Side-chain changes in a nanobody against the cnrN C2 domain

The target is the C2 tensin-type domain of the phosphatidylinositol 3,4,5-trisphosphate 3-phosphatase cnrN from Dictyostelium discoideum.

Target sequence: EFVLTFRSIELGPLTKDQANSLSFEIFEHAKEPILNFASSSNSIQIVPINNDNSESNNNNNNNNNNNNNNNNQQQQLYKIIILIQKKVQNDVLIRVYRGDTGKGKGKMKKQIFHLIFNIAFVNLDQCLFGMNEFDHFKSSKKYDPNLQMECRFQNN

Starting nanobody, numbered sequentially along the chain: EVQLVESGGGVVQPGGSLRLSCAASGFPSDYVIEYWYRQAAGIERELIASIRKSGRIQYVDSVKGRFTISRDNSENTMYLQMNSLRAEDTGLYYCARFVLDDDDDEPGSADFYYYWGQGTLVTVSS

Computed backbone of the complex, before any changes:
Amino acid sequence: EFVLTFRSIELGPLTKDQANSLSFEIFEHAKEPILNFASSSNSIQIVPINNDNSESNNNNNNNNNNNNNNNNQQQQLYKIIILIQKKVQNDVLIRVYRGDTGKGKGKMKKQIFHLIFNIAFVNLDQCLFGMNEFDHFKSSKKYDPNLQMECRFQNN
Amino acid sequence: EVQLVESGGGVVQPGGSLRLSCAASGFPSDYVIEYWYRQAAGIERELIASIRKSGRIQYVDSVKGRFTISRDNSENTMYLQMNSLRAEDTGLYYCARFVLDDDDDEPGSADFYYYWGQGTLVTVSS
């Protein structure tokens, strides 16, 4: 009965290695995945998160060019954007894996976490989940403590 | 054997209160999300409330402010406190627990599994 269009997922901040290694499955209540994404899929964009802290500060520009004036060694962080544009109803399950879905058949691939929610509770303005809501996230210490997933929906 | 057992239903007058219980037993894994549903005669089952392990609680608009979901993890029991009951709240109330089948190591193969209780009848009648 109640149906929304699932527009997109954003997941970040991630390191480049993390962003390149994640795969996604999305299931509707109807028991089969509506979408399956590897990080190399055309539906996935890996987007750098802007960082203005590029100032170089040194006393002697002619010496070894690394006087570590960037004590906060900013590693470039990324977000994953997944374009979906599919109608969904009831429960939505998002499973996140390390590695491509077609790679490492069987035992080498591990689910990193999953997230389930019912669209009856979705806020169309913002639907945001933090790490404390990701299920079975045993490797969470390897990820930025601000990691979050944003899901966007619209009325049909 | 896995089971969800609802109790606490009954007959009340409009404006009255009831507290429903949903006792879970036999589950091999922790819950992720549990739900309350209700079903009036001749109508499809309606989701009304959910509680996550994270502590996030959500309600549909028709019960907000009147119903309160809670959980006693030591008793593995979920509750629904229903206040200010109305005639349209009459129906069978079911609890449900979501389980994901993680035994399948092949991506692209997963089902949503719900375990359901038998339902407990709530009748709000003048």

All structures here are computed, and every effect on binding is a prediction that no experiment has tested.

The first mutant is R52→M in the nanobody's CDR2, where the arginine forms a hydrogen bond to the backbone of target I116. Computed binding stays about level, so the starting design remains the running best. Methionine only grazes target L115, I116 and E133, which suggests that the hydrogen bond is dispensable when another long, flexible side chain fills the space.

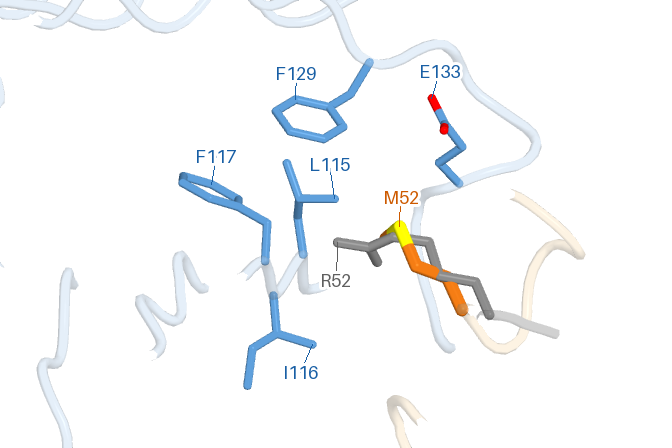
R52→M, with the old side chain in gray, the new one in orange, and target L115, I116, F117, F129 and E133 in blue. These views use one predicted model apiece and draw its polar contacts as dashes; some don't hold up in repeat predictions, and the text doesn't count them.

In CDR3, S109→T replaces a serine in light contact with target F27 and R95. There is little difference in computed binding, and serine stays. The threonine forms a hydrogen bond to target R95, but through its backbone, so the extra methyl group seems to add little.

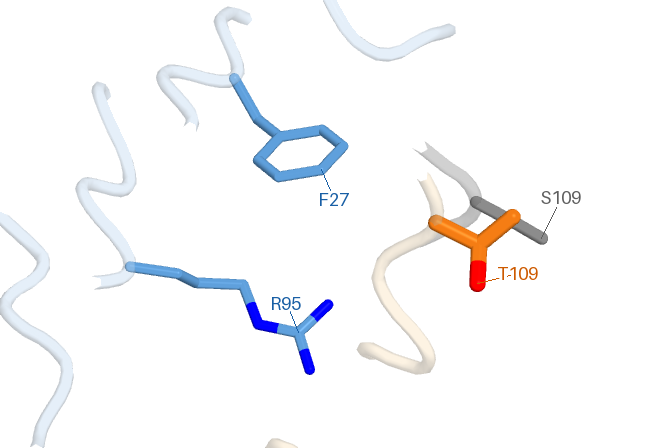
S109→T beside target F27 and R95.

R52→V puts a short, branched side chain in place of the arginine that reaches the backbone of target I116. Computed binding goes down, and the change is dropped. Valine just brushes target I116 and D135, the pose shifts, and binder S50 loses contact with target F121. Valine probably lacks the reach that arginine and methionine share.

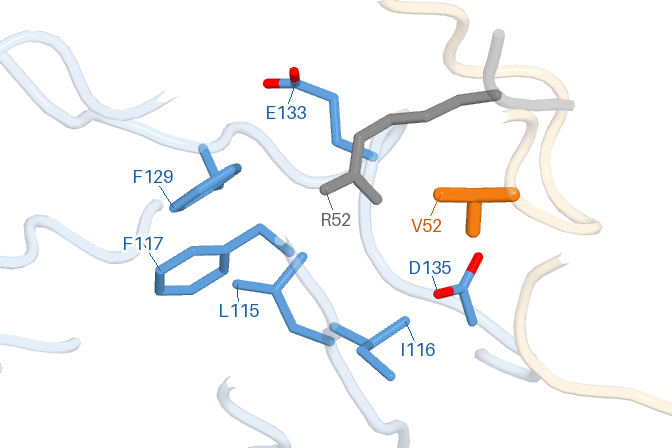
R52→V with target I116, F117, E133 and D135.

F98→I changes a CDR3 phenylalanine that rests against target I116. Computed binding goes up, and this mutant becomes the running best. Isoleucine keeps the contact, while binder F112 also settles against I116 and binder Y35 against target D91. In this version of the loop, the smaller side chain may let its neighbors fit more closely.

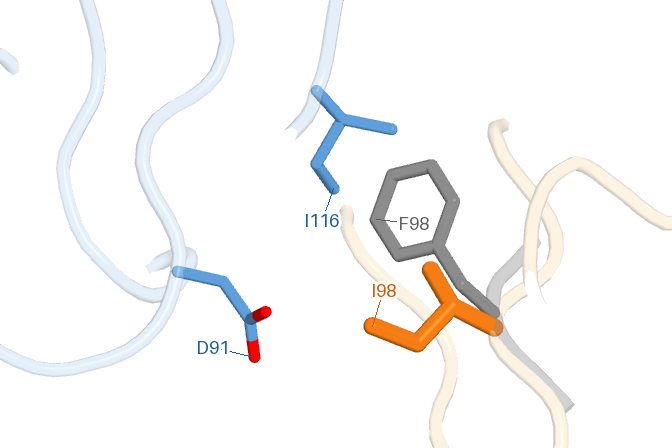
F98→I near target D91 and I116.

A110→F enlarges a CDR3 alanine that touches target F27. With it, computed binding rises, and the running best now carries F98→I + A110→F. The new ring reaches target L93 and H114 as well as F27. It likely covers aromatic and aliphatic surface that a methyl group leaves open.

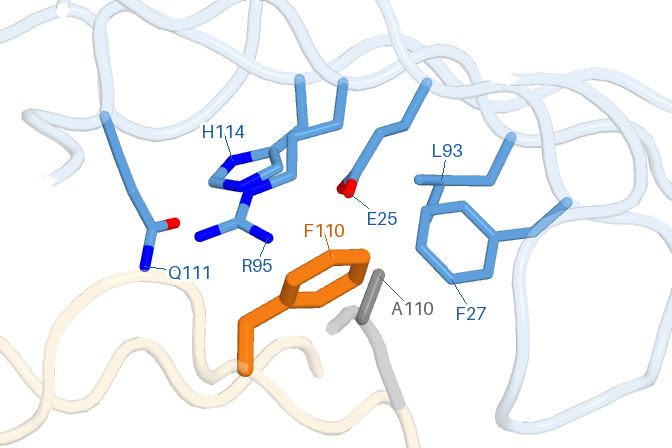
A110→F, with the old binder laid onto the new pose, among target F27, L93, R95 and H114.

Next, I98→F returns phenylalanine to the place where isoleucine lies against target I116. Computed binding goes up, giving a new running best that retains only A110→F. The ring meets target L93 and I116, while target K31 gains a salt bridge to binder D111 and a hydrogen bond to the backbone of binder F112. Since the opposite swap was favored earlier, the preference at 98 may depend on the residue at 110, though variation between predictions could also contribute.

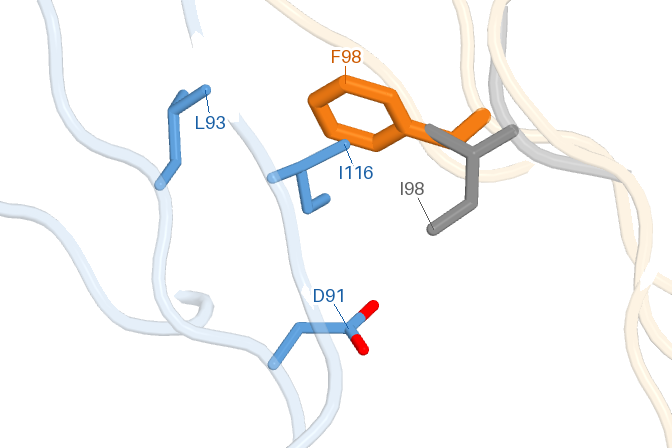
I98→F with target D91, L93 and I116.

D102→G removes a CDR3 side chain that sits against target Q111, H114 and H136 and forms a hydrogen bond to H136. The result is a drop in computed binding, so aspartate is kept. Glycine makes only faint contact with H136. New contacts from binder D103 and D104 apparently cannot make up for the lost side chain, and glycine may also loosen the loop.

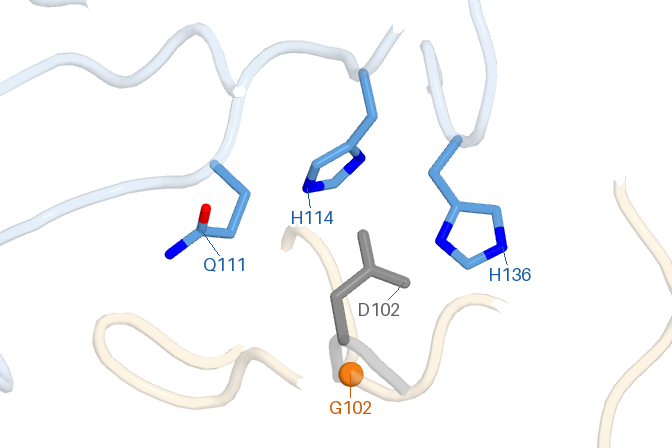
D102→G beside target Q111, H114 and H136.

R52→F exchanges the arginine bonded to the backbone of target I116 for an aromatic residue. Computed binding falls sharply, and the running best stands. The mutant cannot be placed reliably on the target, so its contacts offer no explanation. One possibility is that a rigid ring does not fit where a flexible chain does.

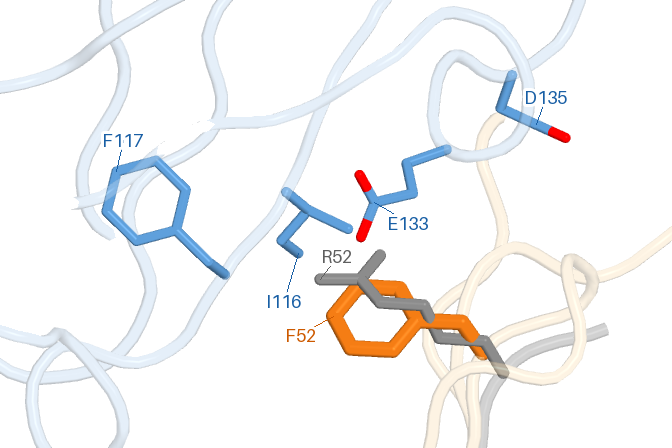
R52→F with target I116, F117, E133 and D135.

D104→N neutralizes a CDR3 aspartate that forms a salt bridge with target K138. Computed binding hardly moves, and the change is not carried forward. Asparagine lies against target Q111 and forms a hydrogen bond to its backbone, while binder D103 takes over the salt bridge. The neighboring acid appears to cover for the missing charge.

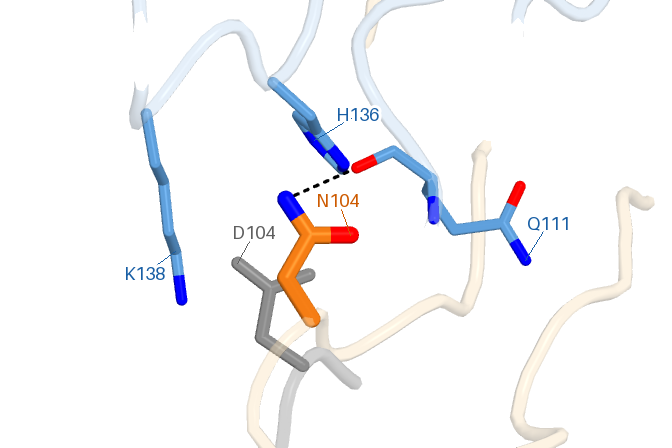
D104→N near target Q111, H136 and K138.

With R52→S, a small polar residue replaces the arginine that donates a hydrogen bond to the backbone of target I116. Computed binding goes down steeply, and arginine stays. Serine merely skims target D135, the nanobody shifts, and the salt bridge between binder R56 and target E133 is lost. Taken together, the mutants at 52 suggest that length and flexibility matter more here than charge or polarity.

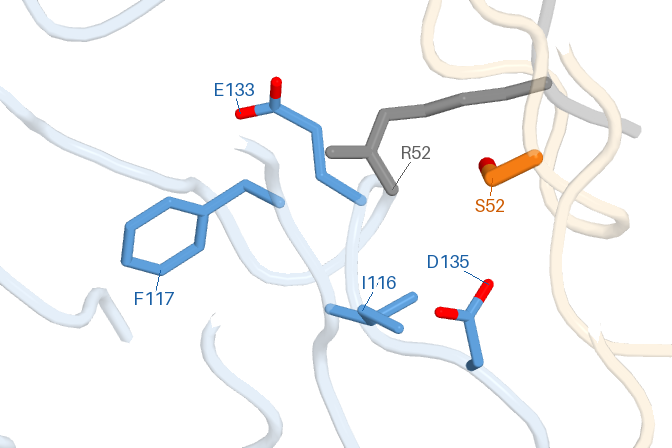
R52→S with target I116, F117, E133 and D135.

Y113→K alters a CDR3 tyrosine that has only glancing contact with target K31. This leaves computed binding about the same and the running best unchanged. Lysine finds no lasting partner on the target, and although contacts rearrange elsewhere in the loop, position 113 itself seems peripheral.

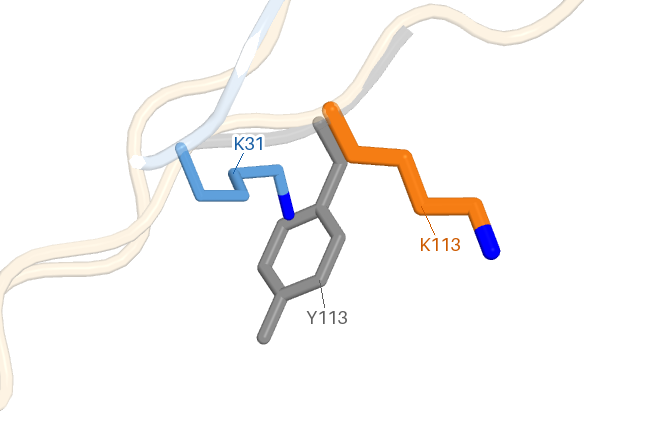
Y113→K beside target K31.

L100→N changes a CDR3 leucine nestled against target L93, H114 and H136. A large fall in computed binding follows, and leucine is retained. Asparagine loses L93 and scarcely reaches the histidines. Though similar in size, a polar amide is probably a poor match for the surface that leucine covers, and it is costly to remove from water.

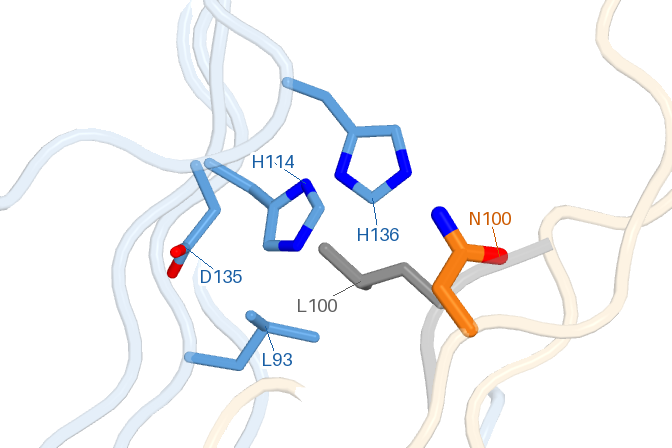
L100→N among target L93, H114, D135 and H136.

Y114→Q replaces a CDR3 tyrosine that leans on target H29 and D91 and forms a hydrogen bond to D91. Computed binding drops far below that of the running best, so the mutant is set aside. Glutamine keeps only a trace of the H29 contact, and the pose moves. Tyrosine likely suits this site because its rigid ring both supplies a broad surface and holds a hydroxyl at the carboxylate.

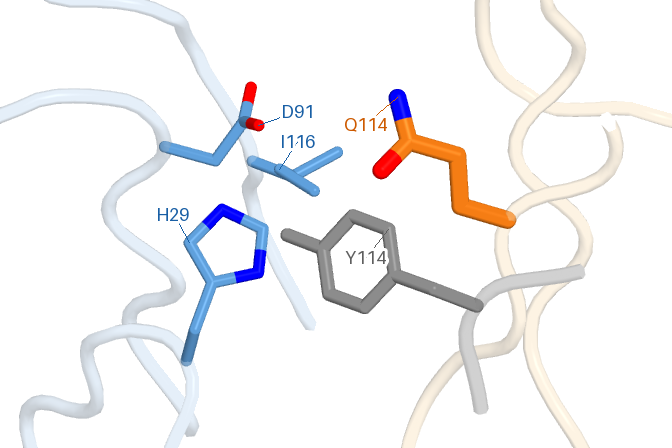
Y114→Q with target H29, D91 and I116.

In CDR2, Q58→M swaps a glutamine that lies against target F121. Computed binding goes down, and glutamine stays. Methionine still touches F121, as binder V60 now does, while binder Y35 loses its close packing with target D91. These contacts do not clearly explain the decline.

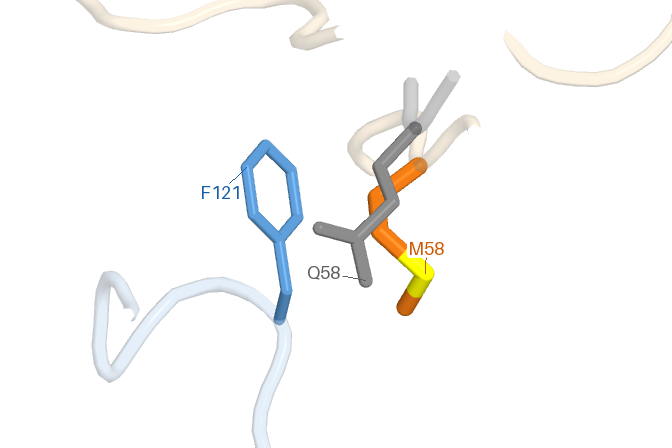
Q58→M beside target F121.

V32→R introduces a positive charge in CDR1, where valine touches target D135. Computed binding falls a long way, and the change is discarded. Arginine does form a salt bridge with D135 and a hydrogen bond to target H136, but binder Y35 loses both its hydrogen bond and its packing with target D91. Making room for the long side chain may cost more than the new bonds return.

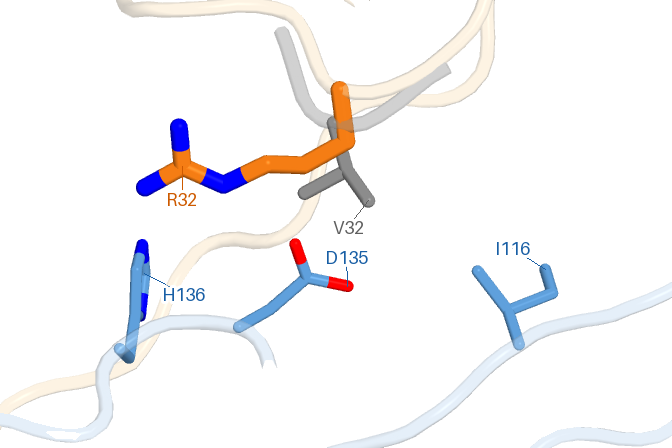
V32→R near target I116, D135 and H136.

F110→V replaces the CDR3 ring that, in the running best, lies against target F27, R95 and H114. Computed binding goes down markedly, so phenylalanine is kept. Valine touches target F27, L93 and R95 but misses H114, and binder F98 loses contact with L93. With alanine and valine both ranking below phenylalanine, the site appears to need a large, flat side chain rather than just a nonpolar one.

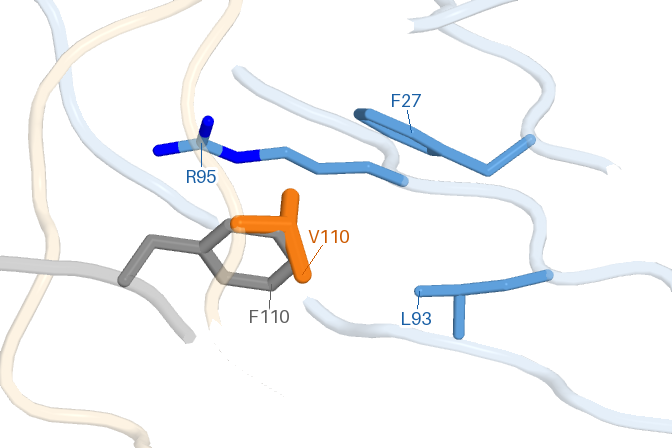
F110→V, with the old binder laid onto the new pose, beside target F27, L93 and R95.

The best design overall differs from the start only by A110→F, since the changes at 98 cancel. Its computed binding is far above that of the starting nanobody, and its interface is predicted with confidence.

Final sequence: EVQLVESGGGVVQPGGSLRLSCAASGFPSDYVIEYWYRQAAGIERELIASIRKSGRIQYVDSVKGRFTISRDNSENTMYLQMNSLRAEDTGLYYCARFVLDDDDDEPGSFDFYYYWGQGTLVTVSS

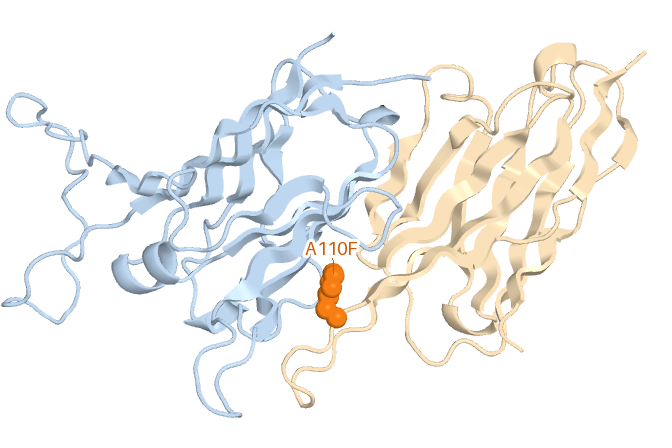
The whole final complex, with the target in pale blue, the binder in pale orange and the side chain from A110→F as orange spheres.

Against this target, the predictions favor a CDR3 that covers target F27, L93, H114 and I116 with large nonpolar side chains. That means phenylalanine at binder position 110 and leucine at 100, supported by F112 and a hydrophobic residue at 98, preferably phenylalanine once F110 is present. Around this core, they favor keeping the hydrogen bonds from binder Y114 and probably Y35 to target D91, and from binder D102 to target H136. In CDR2 they prefer a long, flexible residue at 52, with methionine matching arginine in the starting design, and glutamine over methionine at 58. Binder positions 104, 109 and 113 tolerate the changes tried.

The predictions disfavor a small residue at binder position 110, a polar amide at 100 or 114, glycine at 102, and a short or aromatic side chain at 52. They also disfavor arginine at 32, where a new salt bridge comes with the loss of existing contacts.